Q: A tryptophan sits on a helix at the site we are considering on the putative Se/S carrier protein-like domain-containing protein from Heliobacteriaceae. Its partner is an 85-residue minibinder.

The target sequence: MEEQCPLSESYGDPKTLWRHKDYPLITFLSPQEAMAAEDRLKAETICCLVVPTPRELGEGCGLSIRIFPGDVERCRSVLGKGSIKAQFFTWNGQTAHWREIFEAPFAGAEKMLE

The starting binder: PSFEELMAGLDVLLGRIAENDIVENFTEEEKFKIGSRLFKAVMLEAGLDADKRQEELEKSPAFRARIKASFDRLAAEQRARRAAQ

The predicted pose of the binder on its target:
């Protein structure tokens, strides 16, 4: 029995997350943080999918989490409450590059300054 | 796709993990969790119903053993590279 919106298979569906390789991506410093983040997001009933980190974003660990665009702010809140260091990226189709969603220094190594 | 073909796809993704991390440093449970989570992506790429298959696979000793074997192979490769320095 489904409790999701009857008009859209895309809402909350992992197959939709897989198909939309341009959806926002959360990256981490370590696999332990990535797995802890997934557990926390699932505990909050947030649809997410563990995927390999794109080579463009090769700093940190090779595990990332793809989420629906509408969940970005909620994921940030959940992971922040868990003290999980994470960066959020959106795909820019015009430049064919990932862009960090929130303000961060351009120093490259530690992104959770603000 | 056969189970062996799906496992070959997983090995490609695990090789990418080994590019960024010393896999020997993962616990056995971490190795399984990483492999299982990435195998879901392999199944989705193949057009399979990954959620139900995932639940049955995570109960399978053979699936766990195949993930362990992949990590053991990668760890041995990483150790060999370090020894050659």
């Amino acid at each position: 029995m489904e409790e999701q919106c009857p008009l859209s298979e895309s809402y909350g569906d992992p197959k939709t997350l897989w198909r939309h390789k341009d959806y926002p991506l959360i990256t981490f410093l370590s696999p332990q943080e990535a797995m802890a983040a997934e557990d926390r997001l699932k505990a909050e009933t947030i649809c997410c999918l563990v995927v390999p980190t794109p080579r463009e974003l090769g700093e940190g660990c090779g595990l990332s989490i793809r989420i629906f665009p509408g969940d970005v702010e909620r994921c940030r809140s959940v992971l922040g409450k868990g003290s999980i260091k994470a960066q959020f990226f959106t795909w820019n189709g015009q430049t064919a590059h990932w862009r960090e969603i929130f303000e961060a220094p351009f120093a490259g190594a530690e992104k959770m300054l603000e | 796709p056969s189970f062996e073909e799906l496992m070959a796809g997983l090995d490609v993704l695990l090789g990418r993990i080994a590019e960024n991390d010393i896999v020997e440093n993962f616990t056995e449970e971490e190795k399984f969790k990483i492999g299982s989570r990435l195998f879901k992506a392999v199944m989705l790429e193949a057009g399979l119903d990954a959620d139900k298959r995932q639940e049955e696979l995570e109960k399978s000793p053979a699936f766990r053993a195949r993930i362990k074997a992949s990590f053991d192979r990668l760890a041995a490769e990483q150790r060999a590279r370090r020894a050659a320095q």

How do the two meet?

A: Every structure and outcome here comes from prediction, not measurement. That tryptophan, W18, meets the end of the binder's second helix, which also lies against the target's M35, E38, L49 and L63. The binder's first helix runs past the target's P52, R55 and C61. Each design is built on the incumbent, the best so far, and compared with it.

Q: The binder's loop residue D21 rests on the target's P31, and its L38, in helix 2, on P52 and L63. Does D21V+L38Y make it stick better?

A: No, predicted binding is worse, so the start remains the incumbent. V21 only grazes the target's L29 and P31, Y38 keeps L63 but loses P52, and the binder's R37 loses its salt bridge to D39. Tyrosine may be too bulky here, but either replacement could be responsible.

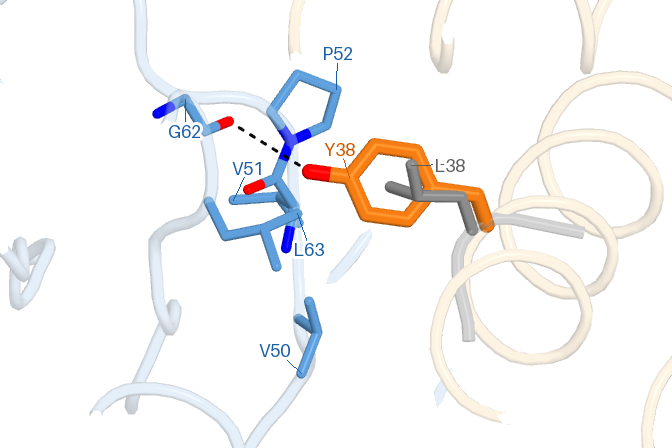
L38Y beside the target's P52 and L63, with the old side chain gray, the new one orange and target residues blue. In every panel, a dashed line is a polar contact in that particular model; the text goes by what most predictions agree on, which may be fewer bonds.

Q: In the binder's helix 1, R16 hydrogen-bonds to the target's T53 backbone, near the similarly charged R55. How does R16V alter the interaction?

A: The modelled interaction is essentially unaltered, and R16 stays. Valine rests against the target's P52 instead. Losing the hydrogen bond may be offset by that packing and by less repulsion.

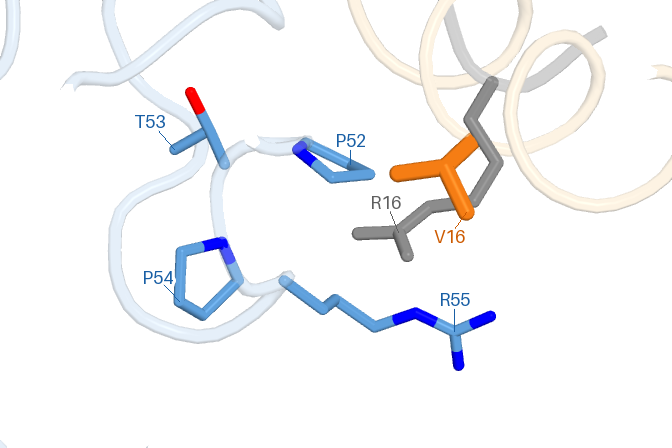
R16V near the target's P52, T53 and R55.

Q: The binder's L13, in helix 1, touches the target's P52, while E45, in helix 2, lies against W18 and hydrogen-bonds to it. What does L13Q+E45L do to the bound state?

A: It is predicted to be destabilised, so neither is kept. Both new residues touch the same partners, but the hydrogen bond goes, as does the binder's K40 contact with P14. Polar glutamine may suit the proline ring poorly, though its effect is not isolated.

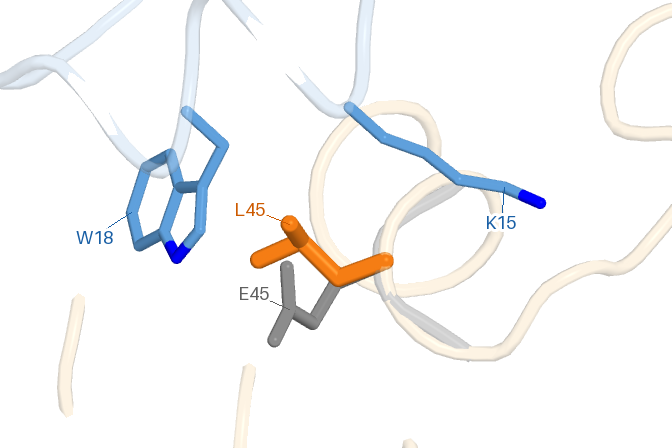
E45L by the target's K15 and W18, with the old binder laid onto the new pose.

Q: In helix 2, the binder's K40 lies on the target's P14 and L49, and E45 on W18. Does K40I+E45M make a weaker binder?

A: Not weaker, just about equivalent in the prediction, and the incumbent stands. I40 hardly reaches L49, M45 touches W18 without a hydrogen bond, and the binder's R16 gains contact with R55. That bond to W18 seems dispensable in this setting, unless other changes compensate.

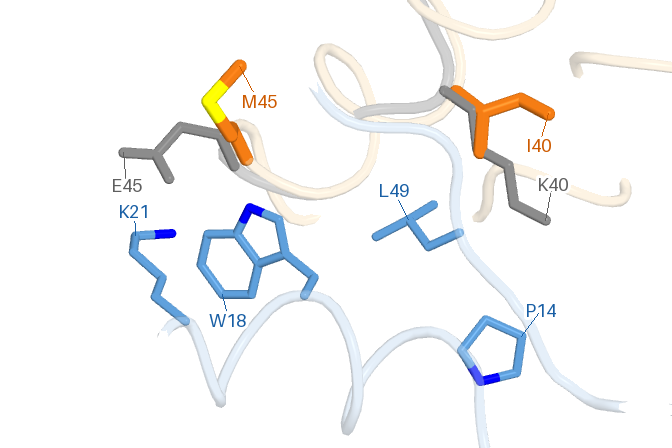
K40I+E45M among the target's P14, W18, K21 and L49.

Q: The binder's E19, in helix 1, forms a salt bridge with the target's R55. Does E19K improve binding?

A: No, computed binding stays roughly where it was, and E19 is retained. Lysine finds no lasting partner. Nearby, the binder's R16 gains the target's P52, N20 gains G62, and D21 moves from P31 to C61. Either these shifts compensate or the bridge contributes little, as is common for exposed charge pairs.

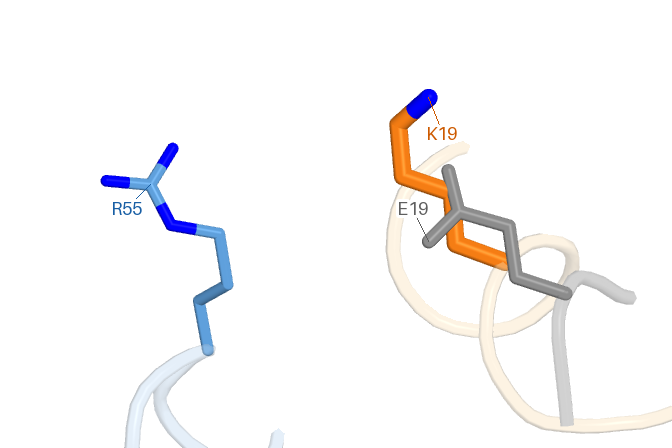
E19K beside the target's R55.

Q: Also in helix 1, the binder's I17 sits against the target's G62 and L63. State how I17V alters the interaction.

A: The predicted interaction is enhanced, making this design the incumbent. Valine only brushes those residues, but the binder's N20 now touches G62 and hydrogen-bonds to the G58 backbone, while R16 reaches P52. A smaller side chain probably lets the helix settle against the target's glycine-rich loop.

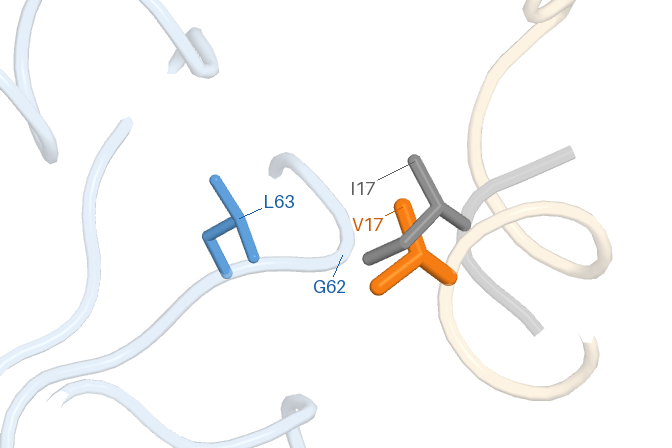
I17V against the target's G62 and L63.

Q: The binder's D21 now touches the target's C61 and bonds to the G62 backbone, and A41, in helix 2, touches L49. How would you characterise the impact of D21N+A41Y?

A: The modelled bound state is stabilised, and both replacements carry forward. N21 meets the target's P31 and bonds to the C61 backbone, while Y41 reaches V51 and P52. The binder's F26 gains Q32, K33 forms a salt bridge with D39, and I34 trades M35 for P31, although R16 leaves P52 and N20 leaves G62. The ring plausibly covers nonpolar surface beyond alanine's reach, but the credit belongs to the pair.

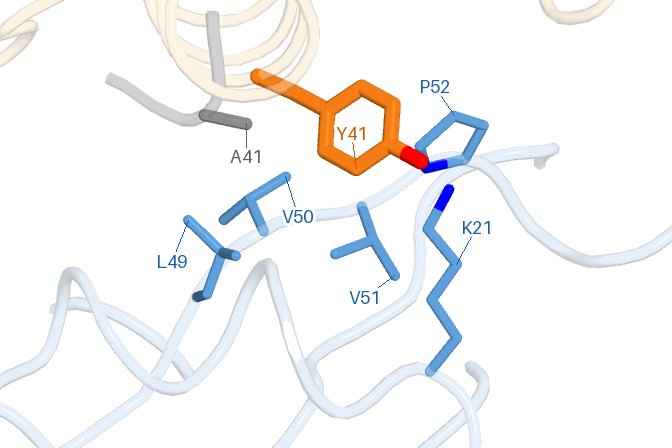
A41Y alongside the target's L49, V51 and P52.

Q: In this incumbent, the binder's E45 makes a salt bridge with the target's K21. Is E45Y a weaker binder?

A: Yes, far weaker by prediction, so E45 stays. Both Y45 and the binder's Y41 now lie on the target's W18, and the bridge is gone. Lost charge pairing or crowding by the rings may explain it. Methionine is tolerated in the earlier pair, but there the incumbent has neither this bridge nor Y41.

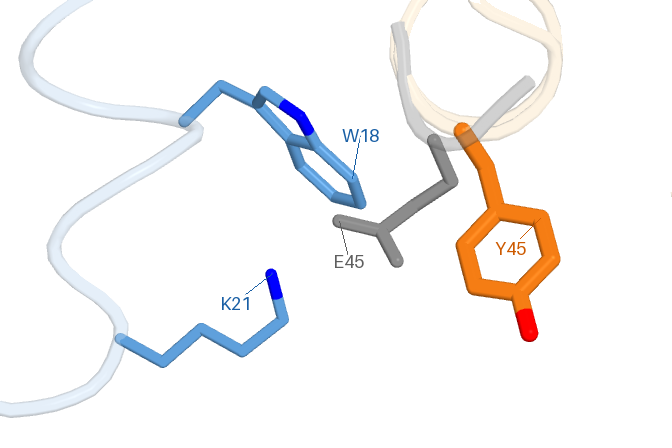
E45Y near the target's W18 and K21.

Q: In helix 2, the binder's E30 touches and hydrogen-bonds to the target's Q32, and L38 rests on L63. Does E30Q+L38E stick better?

A: No, it is expected to bind worse and is set aside. Q30 scarcely meets Q32, E38 remains against L63, and the binder's Y41 gains W18. Placing a charge against leucine is probably costly, though the lost hydrogen bond could also matter.

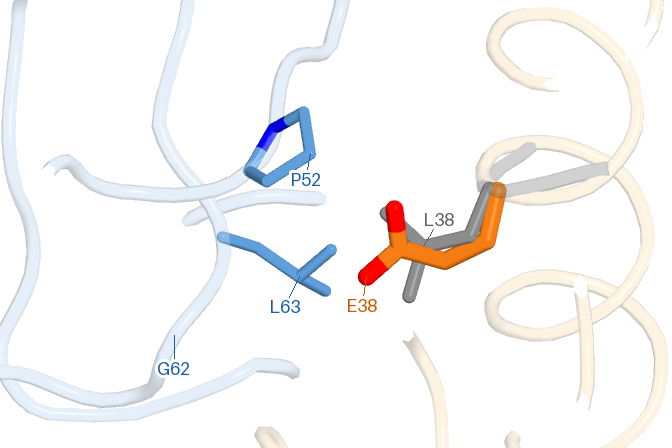
L38E beside the target's P52, G62 and L63.

Q: The binder's K40 now sits near another positive charge, the target's K42. What does K40F do to the interaction?

A: It enhances the computed interaction, and F40 joins the incumbent. The ring settles on the target's P14 and L49, and the binder's Y41 gains W18, although its D51 comes near the likewise negative D13. Exchanging repulsion for nonpolar packing is the likely benefit. The earlier isoleucine also removes the charge but hardly reaches this patch, suggesting that size matters.

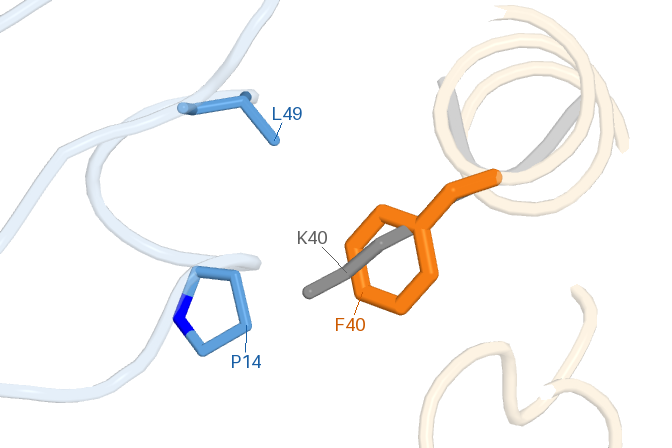
K40F by the target's P14 and L49.

Q: The binder's Y41 spans the target's W18, V51 and P52. How does Y41H affect the bound state?

A: The prediction is a destabilised complex, so tyrosine remains. Histidine keeps only P52. Its smaller, more polar ring presumably cannot span the surface between the tryptophan and the strand.

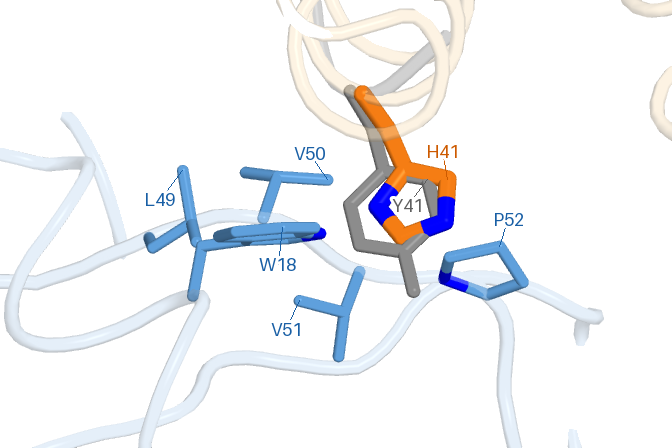
Y41H among the target's W18, V51 and P52.

Q: In helix 2, the binder's K33 lies on the target's M35 and pairs with D39. Does K33Q weaken binding?

A: No, predicted binding is about equivalent, and the incumbent is unchanged. Glutamine keeps M35. The binder's R37 takes up the salt bridge to D39 and leaves the vicinity of K42, while I34 loses L63. The arginine may be covering for the missing lysine.

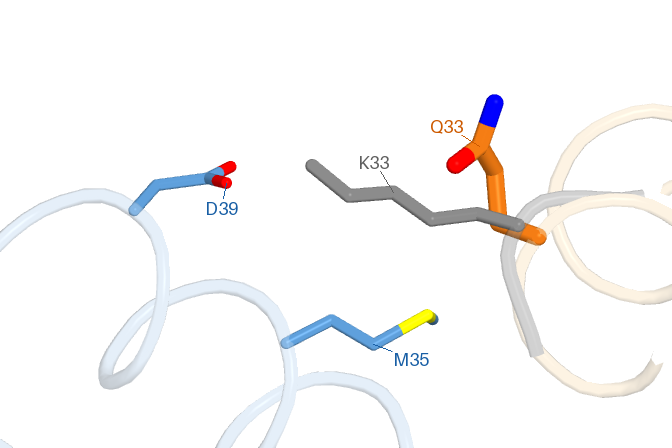
K33Q near the target's M35 and D39.

Q: The binder's A65, in helix 4, has no lasting target contact, while Y41 touches W18, V51 and P52. Does Y41H+A65Q improve binding?

A: No, modelled binding worsens, and neither is adopted. H41 again holds only P52, and Q65 finds no partner. Since histidine alone also does worse, it is the probable cause.

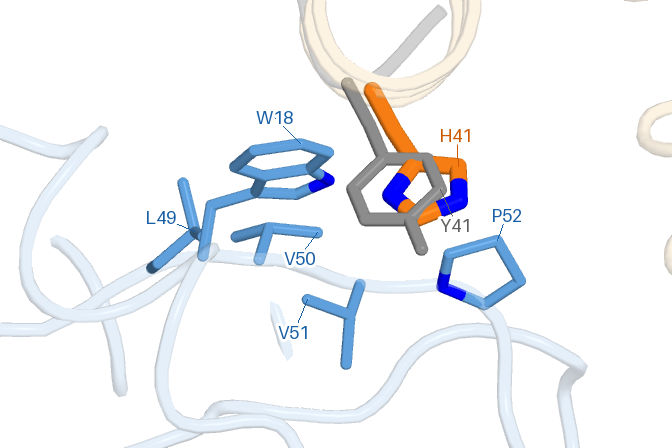
Y41H in the paired design, with the target's W18, V51 and P52.

Q: In helix 2, the binder's R37 lies along the target's M35, E38 and V50, pairing with E38 near the positive K42. Its L44 touches W18 and L49. How does R37K+L44F alter the interaction?

A: The predicted interaction is diminished, so the incumbent holds. K37 keeps the salt bridge but loses M35, and F44 loses L49. The binder's F40 also leaves P14 and E45 leaves W18, though E30 gains M35 and L38 gains P52. Lysine may cover less surface, or phenylalanine may displace its neighbours; this design cannot separate the two.

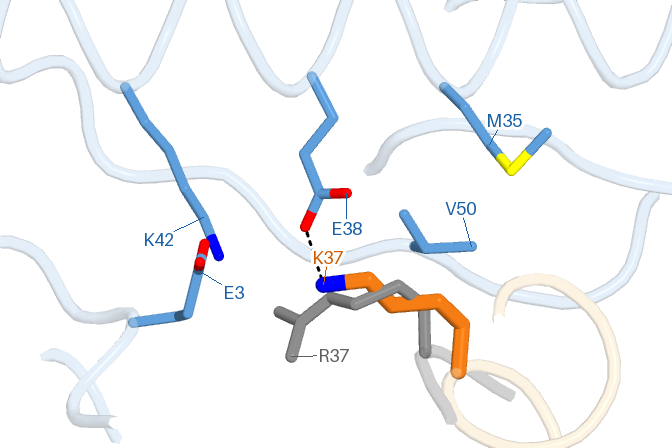
R37K among the target's M35, E38, K42 and V50.

Q: The binder's R16 still bonds to the target's T53 backbone and lies against R55. What is the impact of R16Y on the bound state?

A: Its computed stability is about the same, and arginine stays. Tyrosine keeps contact with R55, shedding both the hydrogen bond and the repulsion. As with valine, those effects may cancel.

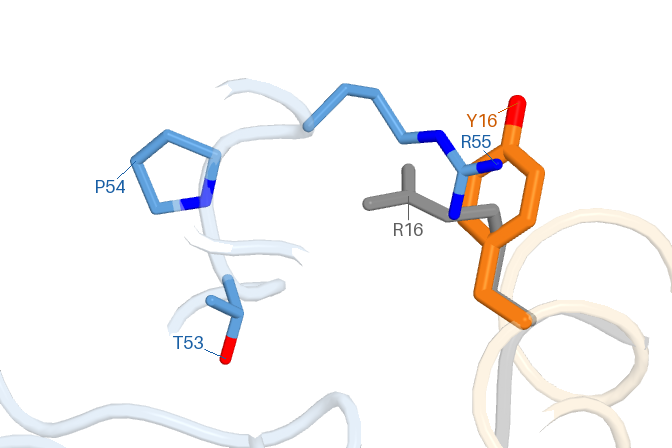
R16Y beside the target's T53, P54 and R55.

Q: The binder's loop residue F26 rests on the target's P31 and Q32, and E30 hydrogen-bonds to Q32. Is F26L+E30D weaker?

A: It is predicted to be comparable, and is not carried forward. Leucine keeps both partners, while D30 only skims Q32 and M35. The binder's N20 loses its bond to G58, and I34 loses P31. The contacts do not explain why these losses cost so little.

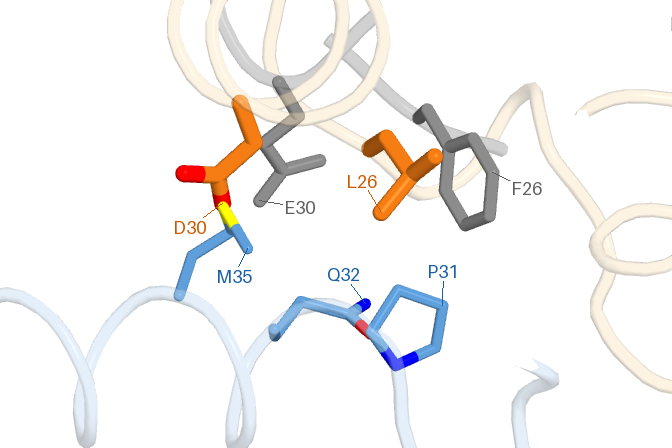
F26L+E30D by the target's P31, Q32 and M35.

Q: Which design is best overall?

A: The one carrying I17V+D21N+K40F+A41Y. It is predicted to bind far better than the start, with a confidently modelled interface.

Its sequence: PSFEELMAGLDVLLGRVAENNIVENFTEEEKFKIGSRLFFYVMLEAGLDADKRQEELEKSPAFRARIKASFDRLAAEQRARRAAQ

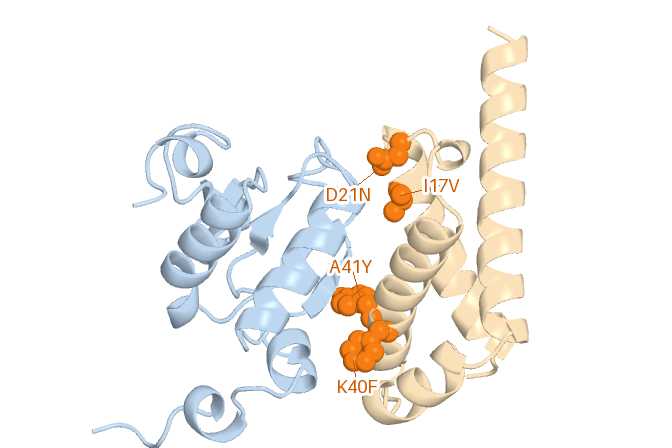
The whole final complex, with the target pale blue, the binder pale orange and side chains that differ from the start as orange spheres.

Q: What does this target want from a binder?

A: The predictions favor a second helix that covers the target's nonpolar surface, with F40 on P14 and L49, and Y41 across W18, V51 and P52. Beside them, they favor the binder's E45 paired with the target's K21. The binder's L13, R37, L38 and L44 look worth keeping, though that evidence comes only from paired replacements.

At the target's glycine-rich loop, they favor a compact valine at binder position 17, with N20 and N21 bonding to the backbone in the best design. Binder positions 16, 19, 26, 30 and 33 tolerate the replacements tried, even when a hydrogen bond or salt bridge goes. The predictions argue most strongly against tyrosine at 45, plainly against histidine at 41, and more tentatively against a charged or bulky residue at 38.